The target is a bacterial DUF2442 domain-containing protein.

Target sequence: MIEIISAKQISEYKIEIIFNDKTKGIVDLKNTIFTDSRNIFKELKDPNKFKKFKIEFDTLSWENGLDLAPEFLYDLLVNSDKSIKIK

Starting nanobody, numbered sequentially along the chain: QVQLQESGGGLVQAGGSLRLSCAASGSTSSIRYMGWYRQAPGKEREFVAGISSSGRLNYADSVKGRFTISRDNDTVYLQMNSLKPEDTAVYYCAARVNRPPLDPLSKRYWGQGTQVTVSS

The predicted pose of the binder on its target:
Amino acid sequence: MIEIISAKQISEYKIEIIFNDKTKGIVDLKNTIFTDSRNIFKELKDPNKFKKFKIEFDTLSWENGLDLAPEFLYDLLVNSDKSIKIK
Amino acid sequence: QVQLQESGGGLVQAGGSLRLSCAASGSTSSIRYMGWYRQAPGKEREFVAGISSSGRLNYADSVKGRFTISRDNDTVYLQMNSLKPEDTAVYYCAARVNRPPLDPLSKRYWGQGTQVTVSS
């Protein structure tokens, strides 16, 4: 079961994530936010709203009610081939 | 769809105990996280306790040592001991559910709430 343990904003739409299996990497969410037509994603095009994320329910959550699926974030990171395992 | 039904709320004197239950029904195989929130009159809803699919527990600082969350399949329990008047609130069960694997959007479901009233 994939869960997010920690998240730290690195740049405007990039978040460094550590998962419960010790996978670590930077997920770039610009494409995710800017290409989804649902209003809940469009609201996060504002960088001041995007930066107000937190970890809730073991995932990334925003004040407007957006919860990203940890499995989606994990898949996005692994397919970018930029993840590492930490100890 | 997921439905959440809370039970176990009521009136209790300070120092007493209550046990809340939350039964999930419907498409429950996609539930990844369950927990409890509460909302007192005139306040925002706040996190109380949560349990992940892997069994990891989280508690708000205000309830640590007094409240215990546990899970048995699709039912989540909140054992509340040493209750204080400031614990008075409507307690809501919540669940986070995955959508199909490639959908970035996850979904939360909420119960209708159960009232807990702690008298001094």
């Amino acid at each position: 079961m994939i869960e997010i343990i920690s998240a730290k904003q690195i740049s405007e739409y990039k978040i460094e994530i550590i998962f419960n299996d010790k996978t670590k990497g930077i997920v770039d969410l610009k494409n995710t936010i800017f290409t989804d037509s649902r209003n809940i994603f469009k609201e996060l095009k504002d960088p001041n709203k995007f930066k107000k994320f937190k970890i809730e329910f073991d995932t990334l959550s925003w004040e407007n009610g957006l919860d990203l699926a940890p499995e989606f974030l994990y898949d996005l990171l692994v397919n970018s081939d930029k993840s590492i395992k930490i100890k | 769809q997921v439905q959440l039904q809370e039970s176990g709320g009521g009136l209790v004197q300070a120092g007493g105990s209550l046990r809340l239950s939350c039964a999930a029904s419907g498409s429950t195989s996609s539930i990844r996280y369950m927990g409890w929130y509460r909302q007192a009159p005139g306040k925002e809803r706040e996190f109380v306790a949560g349990i992940s699919s892997s069994g990891r527990l989280n508690y708000a600082d205000s309830v640590k040592g007094r409240f215990t969350i546990s899970r048995d399949n699709d039912t989540v329990y909140l054992q509340m001991n040493s209750l204080k008047p400031e614990d008075t609130a409507v307690y809501y069960c919540a669940a986070r559910v995955n959508r199909p694997p490639l959908d970035p959007l996850s979904k939360r479901y909420w119960g209708q709430g159960t009232q807990v009233t702690v008298s001094s």

All structures and outcomes here come from computation, and none has been measured in the lab.

What happens when the nanobody's serine 54, in CDR2, is changed to phenylalanine? The variant ranks lower than its parent, the best design so far. Ser54 makes hydrogen bonds with the target's Glu3, one of them involving backbone, and with phenylalanine the model cannot place the nanobody confidently. A bulky ring with no hydroxyl is probably a poor partner for that carboxylate.

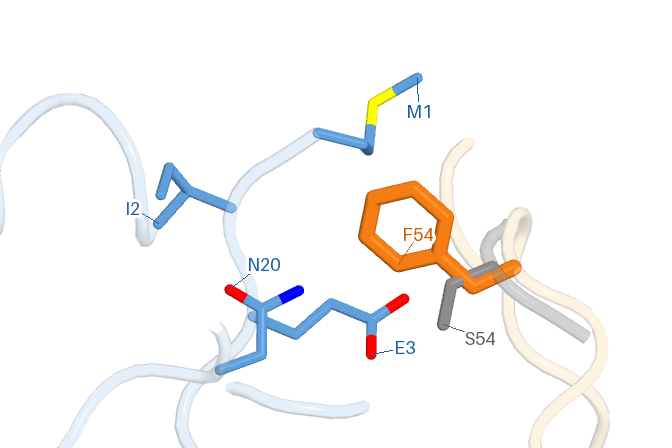
Serine 54 to phenylalanine near the target's Met1, Glu3 and Asn20, with the old side chain in gray, the new one in orange and target residues in blue. These views use one predicted model apiece and draw its polar contacts as dashes; the text follows the consensus of the predictions, so the two can differ.

How does proline 104 to leucine, in CDR3, compare? It ranks about level, so the parent stays. Pro104 rests against the target's Thr32, Phe41 and Phe72 and shares a backbone hydrogen bond with Ala69. Leucine keeps all of this except Thr32, as suits a hydrophobic side chain beside aromatic rings. Elsewhere the nanobody gains contact with the target's Ile5, but loses a salt bridge and packing at Arg38, along with some packing at Asp67.

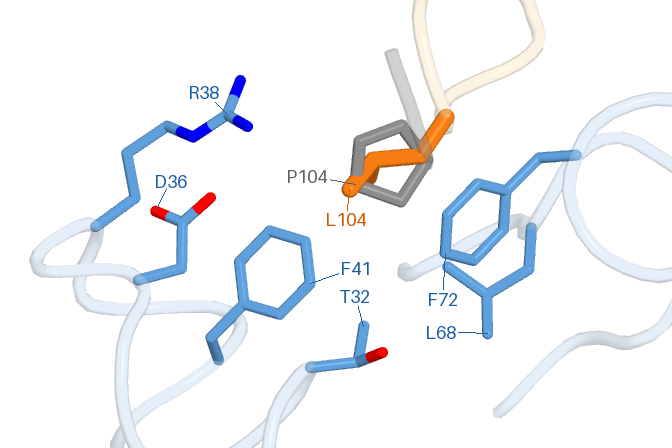
Proline 104 to leucine beside the target's Thr32, Phe41 and Phe72.

What about tyrosine 33 to tryptophan in CDR1, together with arginine 108 to threonine in CDR3? By the model, this variant is less likely to bind, and it has no reliable pose. In the parent, Tyr33 lies against the target's Phe57 and Asp58. Arg108 leans on the target's Phe57, forms salt bridges with Glu56 and Asp67, and hydrogen-bonds to Ser61. Threonine is too short and uncharged to do that job, but the larger ring at 33 may share the blame.

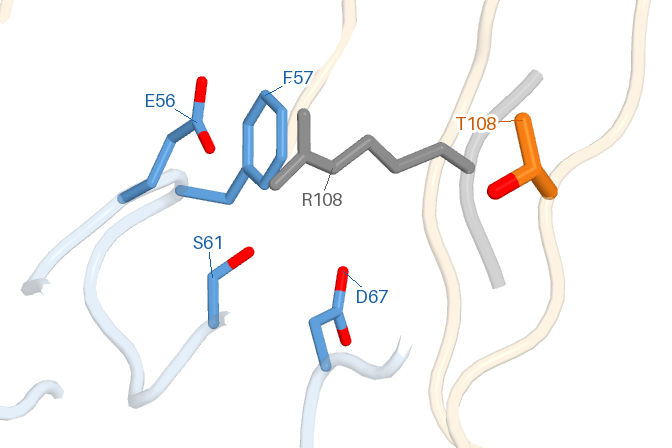
Arginine 108 to threonine among the target's Glu56, Phe57, Ser61 and Asp67.

What does arginine 108 to asparagine do as a lone substitution? The ranking drops, and the model finds no convincing complex. Asparagine can form hydrogen bonds, but it cannot offer the target's Glu56 and Asp67 a positive charge. This acidic patch seems to need arginine's charge, its reach or both.

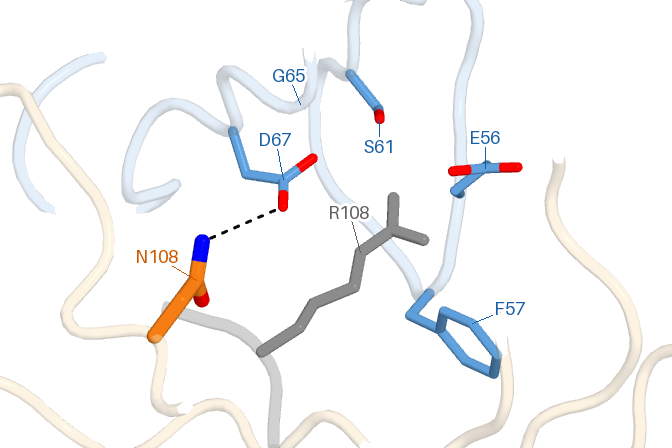
Arginine 108 to asparagine near the target's Glu56, Ser61 and Asp67.

How does the nanobody fare with tyrosine 33 to valine plus arginine 96 to methionine in CDR3? It ranks below the parent, with its placement uncertain. Arg96 ordinarily hydrogen-bonds to the backbone of the target's Phe57 and packs against Phe57, Thr59 and Pro70. Methionine has length but no side-chain donor for that bond, while valine removes the ring that lay against the target's Phe57 and Asp58. Either loss could be responsible.

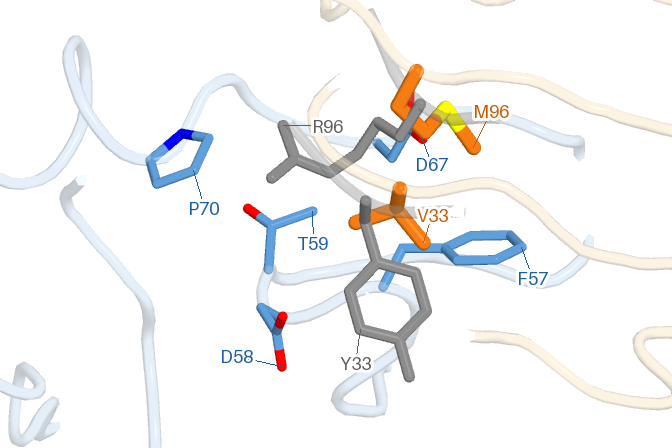
Arginine 96 to methionine and tyrosine 33 to valine around the target's Phe57, Asp58, Thr59 and Pro70.

What comes of proline 104 to phenylalanine? The ranking hardly moves, and proline is retained. The new ring preserves proline's contacts, including the backbone bond to the target's Ala69, and also reaches Leu68. Meanwhile the nanobody's Ser106 and Arg108 lose packing against the target's Ala69 and Asp67, respectively. Taken with the leucine variant, this suggests that the spot accepts several hydrophobic shapes without rewarding extra size.

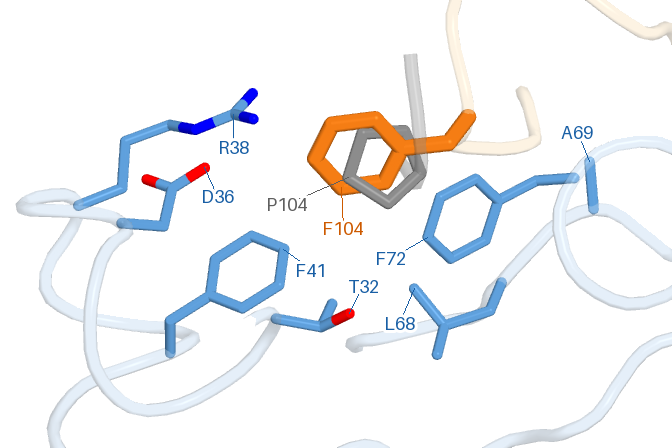
Proline 104 to phenylalanine among the target's Thr32, Phe41, Leu68 and Phe72.

What is the effect of asparagine 98 to aspartate, in CDR3? This variant is more likely to bind, by the model, and becomes the parent. Asn98 had a hydrogen bond to the target's Glu71. Asp98 instead touches the target's Ala69, which the nanobody's Ser106 no longer packs against, and it sits close to the like charge of Glu71. Trading a hydrogen bond for possible repulsion would normally look unfavorable, so the contacts do not explain the gain.

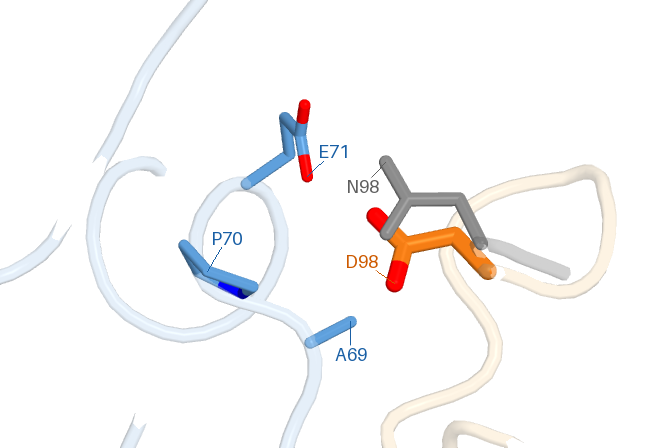
Asparagine 98 to aspartate beside the target's Ala69, Pro70 and Glu71.

With Asp98 in place, what follows from arginine 32 to glycine in CDR1 and arginine 96 to serine? The variant falls far down the ranking and yields no trustworthy pose. In the parent, Arg32 touches the target's Met1, while Arg96 bonds to the backbone of the target's Phe57 and also contacts Thr59, Asp67 and Pro70. The substitutions strip two long, positive side chains from an acidic surface, and their separate costs are unknown.

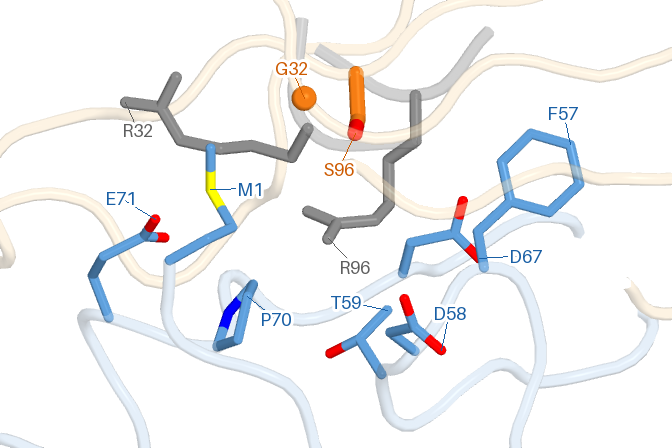
Arginine 96 to serine and arginine 32 to glycine, with the target's Met1, Phe57, Asp67 and Glu71.

Where does serine 54 to glutamate leave the design? It ends up far below the parent, with no dependable placement on the target. A hydroxyl that can donate a hydrogen bond to the target's Glu3 gives way to a carboxylate that would be expected to repel it. Glutamate and phenylalanine are both larger than serine and lack its hydroxyl, so a small donor appears to fit here.

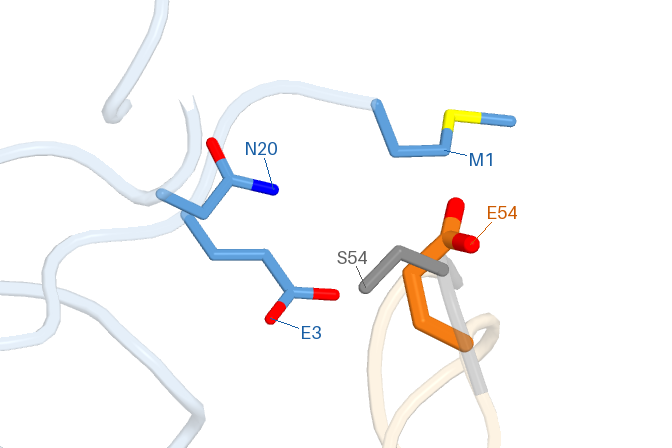
Serine 54 to glutamate near the target's Met1, Glu3 and Asn20.

What if aspartate 98 to glutamate is combined with arginine 108 to glutamate? The model rates binding as much less likely and cannot settle on a pose. The first substitution lengthens an acid already near the target's Glu71. The second reverses the charge of a residue that, in this parent, packs against the target's Phe57 and forms a salt bridge with Asp67. The reversal is a plausible culprit, given the earlier losses at 108, though this pair does not isolate it.

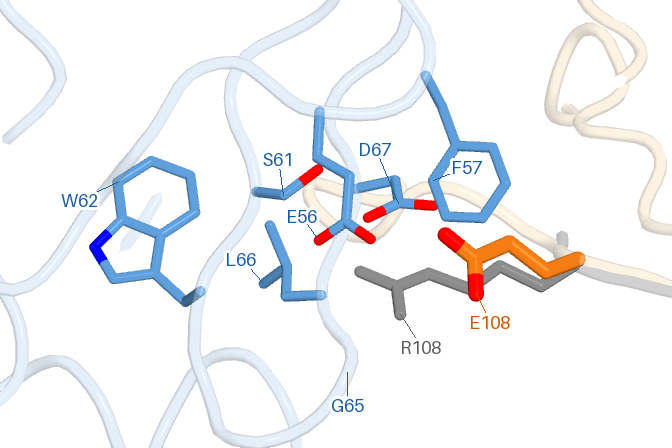
Arginine 108 to glutamate, with the variant laid onto the earlier design's pose, near the target's Glu56, Phe57 and Asp67.

How does arginine 96 to lysine turn out? It ranks far lower, and the predicted complex is unreliable. Lysine keeps the positive charge, so charge alone is not enough. Arginine's flat guanidinium group, with its several donors, is probably what lets it bond to the backbone of the target's Phe57 while lying against Thr59, Asp67 and Pro70. The methionine and serine tried earlier lack that group too.

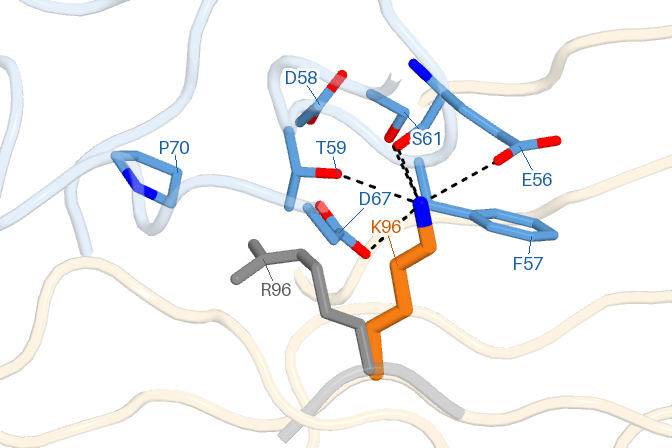
Arginine 96 to lysine among the target's Phe57, Thr59, Asp67 and Pro70.

And serine 106 to asparagine, in CDR3? Here the predicted chance of binding falls steeply, and no clear pose emerges. Ser106 sits against the target's Asp67, and the two share a backbone hydrogen bond. Asparagine could make the same bond in principle, but its larger side chain may not fit where the chains come so close.

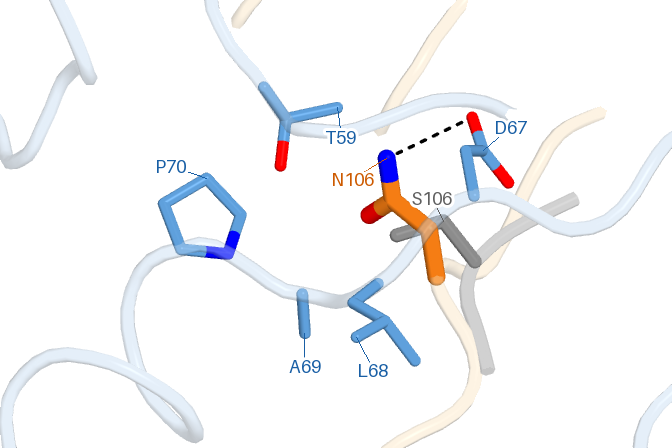
Serine 106 to asparagine next to the target's Asp67, Leu68 and Ala69.

What does the model make of aspartate 103 to asparagine, also in CDR3? It ranks the variant lower. Asp103 forms a salt bridge with the target's Arg38, whereas Asn103 holds no lasting contact. The nanobody's Ser106 gains a hydrogen bond to the target's Asp67, but its Ser54 loses the backbone bond to Glu3 and its Arg108 loses packing on Asp67. Since aspartate and asparagine are nearly the same shape, the negative charge is probably what matters.

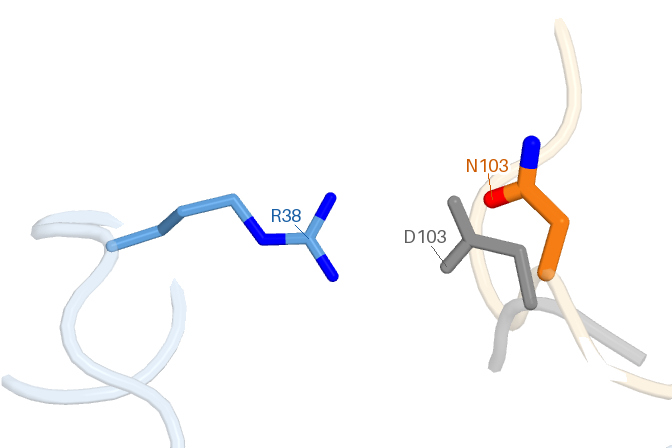
Aspartate 103 to asparagine opposite the target's Arg38.

How do aspartate 103 to glutamine and proline 104 to glutamate fare together? The pair leaves the nanobody less likely to bind, by the model. Gln103 does not hold on to the target's Arg38. Glu104 still touches the target's Phe72 but gives up Phe41 and the backbone bond to Ala69. Other contacts shift both ways, including a new salt bridge from the nanobody's Arg96 to the target's Asp58. Both the missing charge at 103 and an acid beside aromatic rings could contribute to the drop.

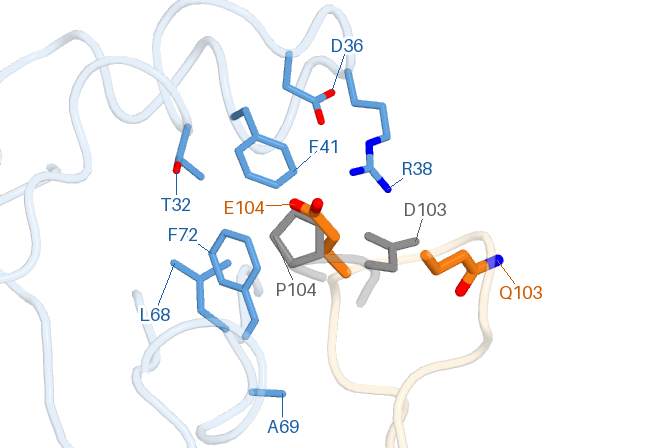
Proline 104 to glutamate and aspartate 103 to glutamine near the target's Arg38, Phe41 and Phe72.

What about aspartate 103 to glycine with leucine 105 to phenylalanine, further along CDR3? This variant ranks far beneath the parent, and the model cannot position it with confidence. Glycine removes the acid that pairs with the target's Arg38 and may loosen the loop. Phenylalanine puts a rigid ring where Leu105 nestles against the target's Arg38, Ile40 and Phe41. The result cannot be assigned to either substitution alone.

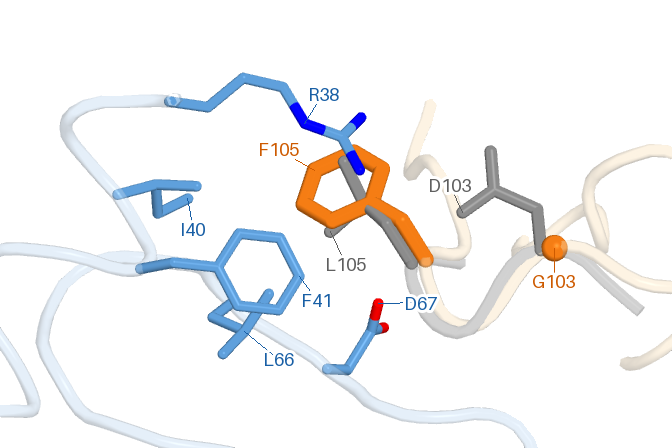
Leucine 105 to phenylalanine and aspartate 103 to glycine by the target's Arg38, Ile40 and Phe41.

What does leucine 105 to proline do by itself? It lowers the ranking. Proline still meets the target's Arg38 and Phe41 but no longer reaches Ile40. A longer, more adaptable side chain may cover this largely hydrophobic patch better, and proline may also constrain the loop.

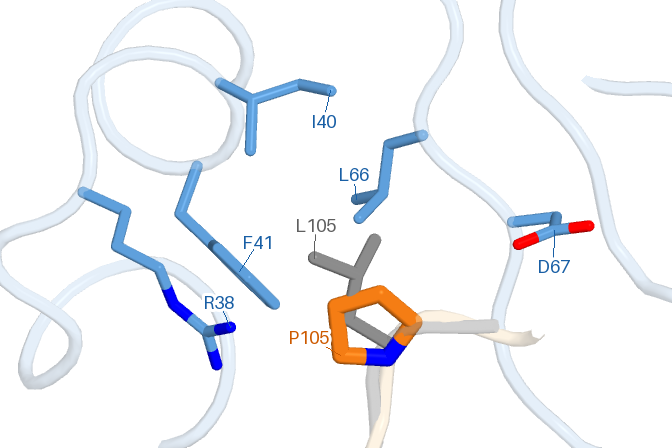
Leucine 105 to proline facing the target's Arg38, Ile40 and Phe41.

How does the design respond to serine 53 to proline in CDR2 and alanine 94 to glycine at the base of CDR3? It ranks higher, and both substitutions pass into the new parent. Pro53 touches the target's Met1 as serine did, while Gly94 only grazes the target's Phe57, which alanine packed against. The added contacts lie elsewhere: the nanobody's Ser106 hydrogen-bonds to the backbone of the target's Ala69, and its Arg108 packs against Glu56. Proline may steady CDR2, or glycine may let CDR3 settle, but neither was tested alone.

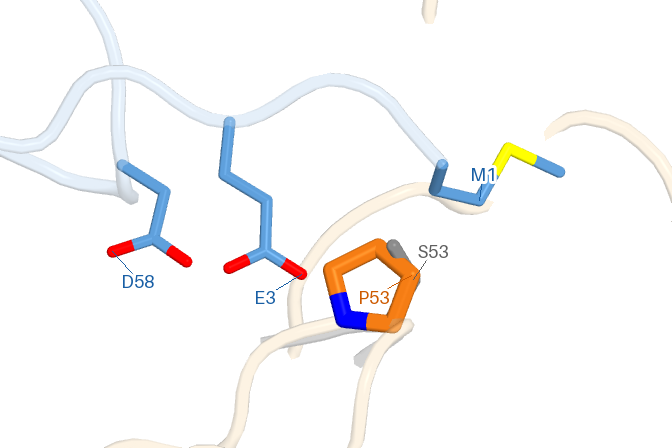
Serine 53 to proline near the target's Met1, Glu3 and Asp58.

What results from tyrosine 33 to phenylalanine together with leucine 105 to methionine? The model finds this variant more likely to bind, and both substitutions are kept. Phe33 maintains contact with the target's Phe57 and Asp58, so tyrosine's hydroxyl seems dispensable. Met105 stays on the target's Phe41 and exchanges Arg38 for Leu66, a more hydrophobic neighbor that suits its flexible, nonpolar chain. The nanobody's Arg96 also gains a hydrogen bond to the backbone of the target's Asp58. Either substitution, or both, could account for the rise.

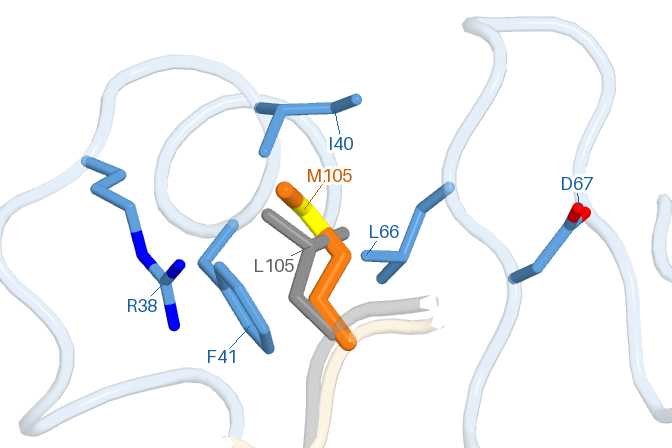
Leucine 105 to methionine among the target's Arg38, Phe41 and Leu66.

That variant is the best of the run, ranking far above the starting nanobody with a confidently predicted interface. It carries Phe33, Pro53, Gly94, Asp98 and Met105.

Final sequence: QVQLQESGGGLVQAGGSLRLSCAASGSTSSIRFMGWYRQAPGKEREFVAGISPSGRLNYADSVKGRFTISRDNDTVYLQMNSLKPEDTAVYYCGARVDRPPLDPMSKRYWGQGTQVTVSS

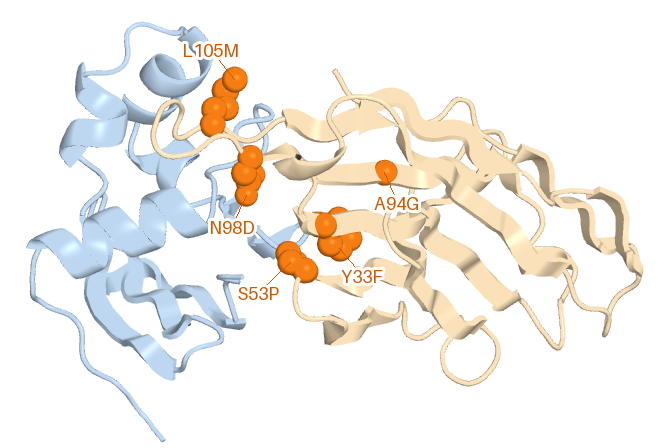
The whole final complex, with the target in pale blue, the nanobody in pale orange and side chains that differ from the start as orange spheres.

Against this target, the predictions favor arginine at binder positions 96 and 108. The first bonds to the backbone of the target's Phe57 and Asp58, and the second pairs with Glu56 and Asp67. They also favor an acid at binder position 103 facing the target's Arg38, and small serines at 54 and 106, where the binder hydrogen-bonds to Glu3 and to the backbone of Asp67 and Ala69.

Around these polar anchors, the predictions favor hydrophobic packing: a six-membered ring at binder position 33 against the target's Phe57, a nonpolar residue at 104 against Phe41 and Phe72, and leucine or methionine at 105 against Phe41. Aspartate at 98 is preferred to asparagine for reasons that remain unclear, and Pro53 and Gly94 are supported only as a pair. The model argues against replacing either anchoring arginine, even with lysine at 96, and against enlarging the two serines, neutralizing position 103, putting proline at 105 or facing the target's Glu3 with another acid.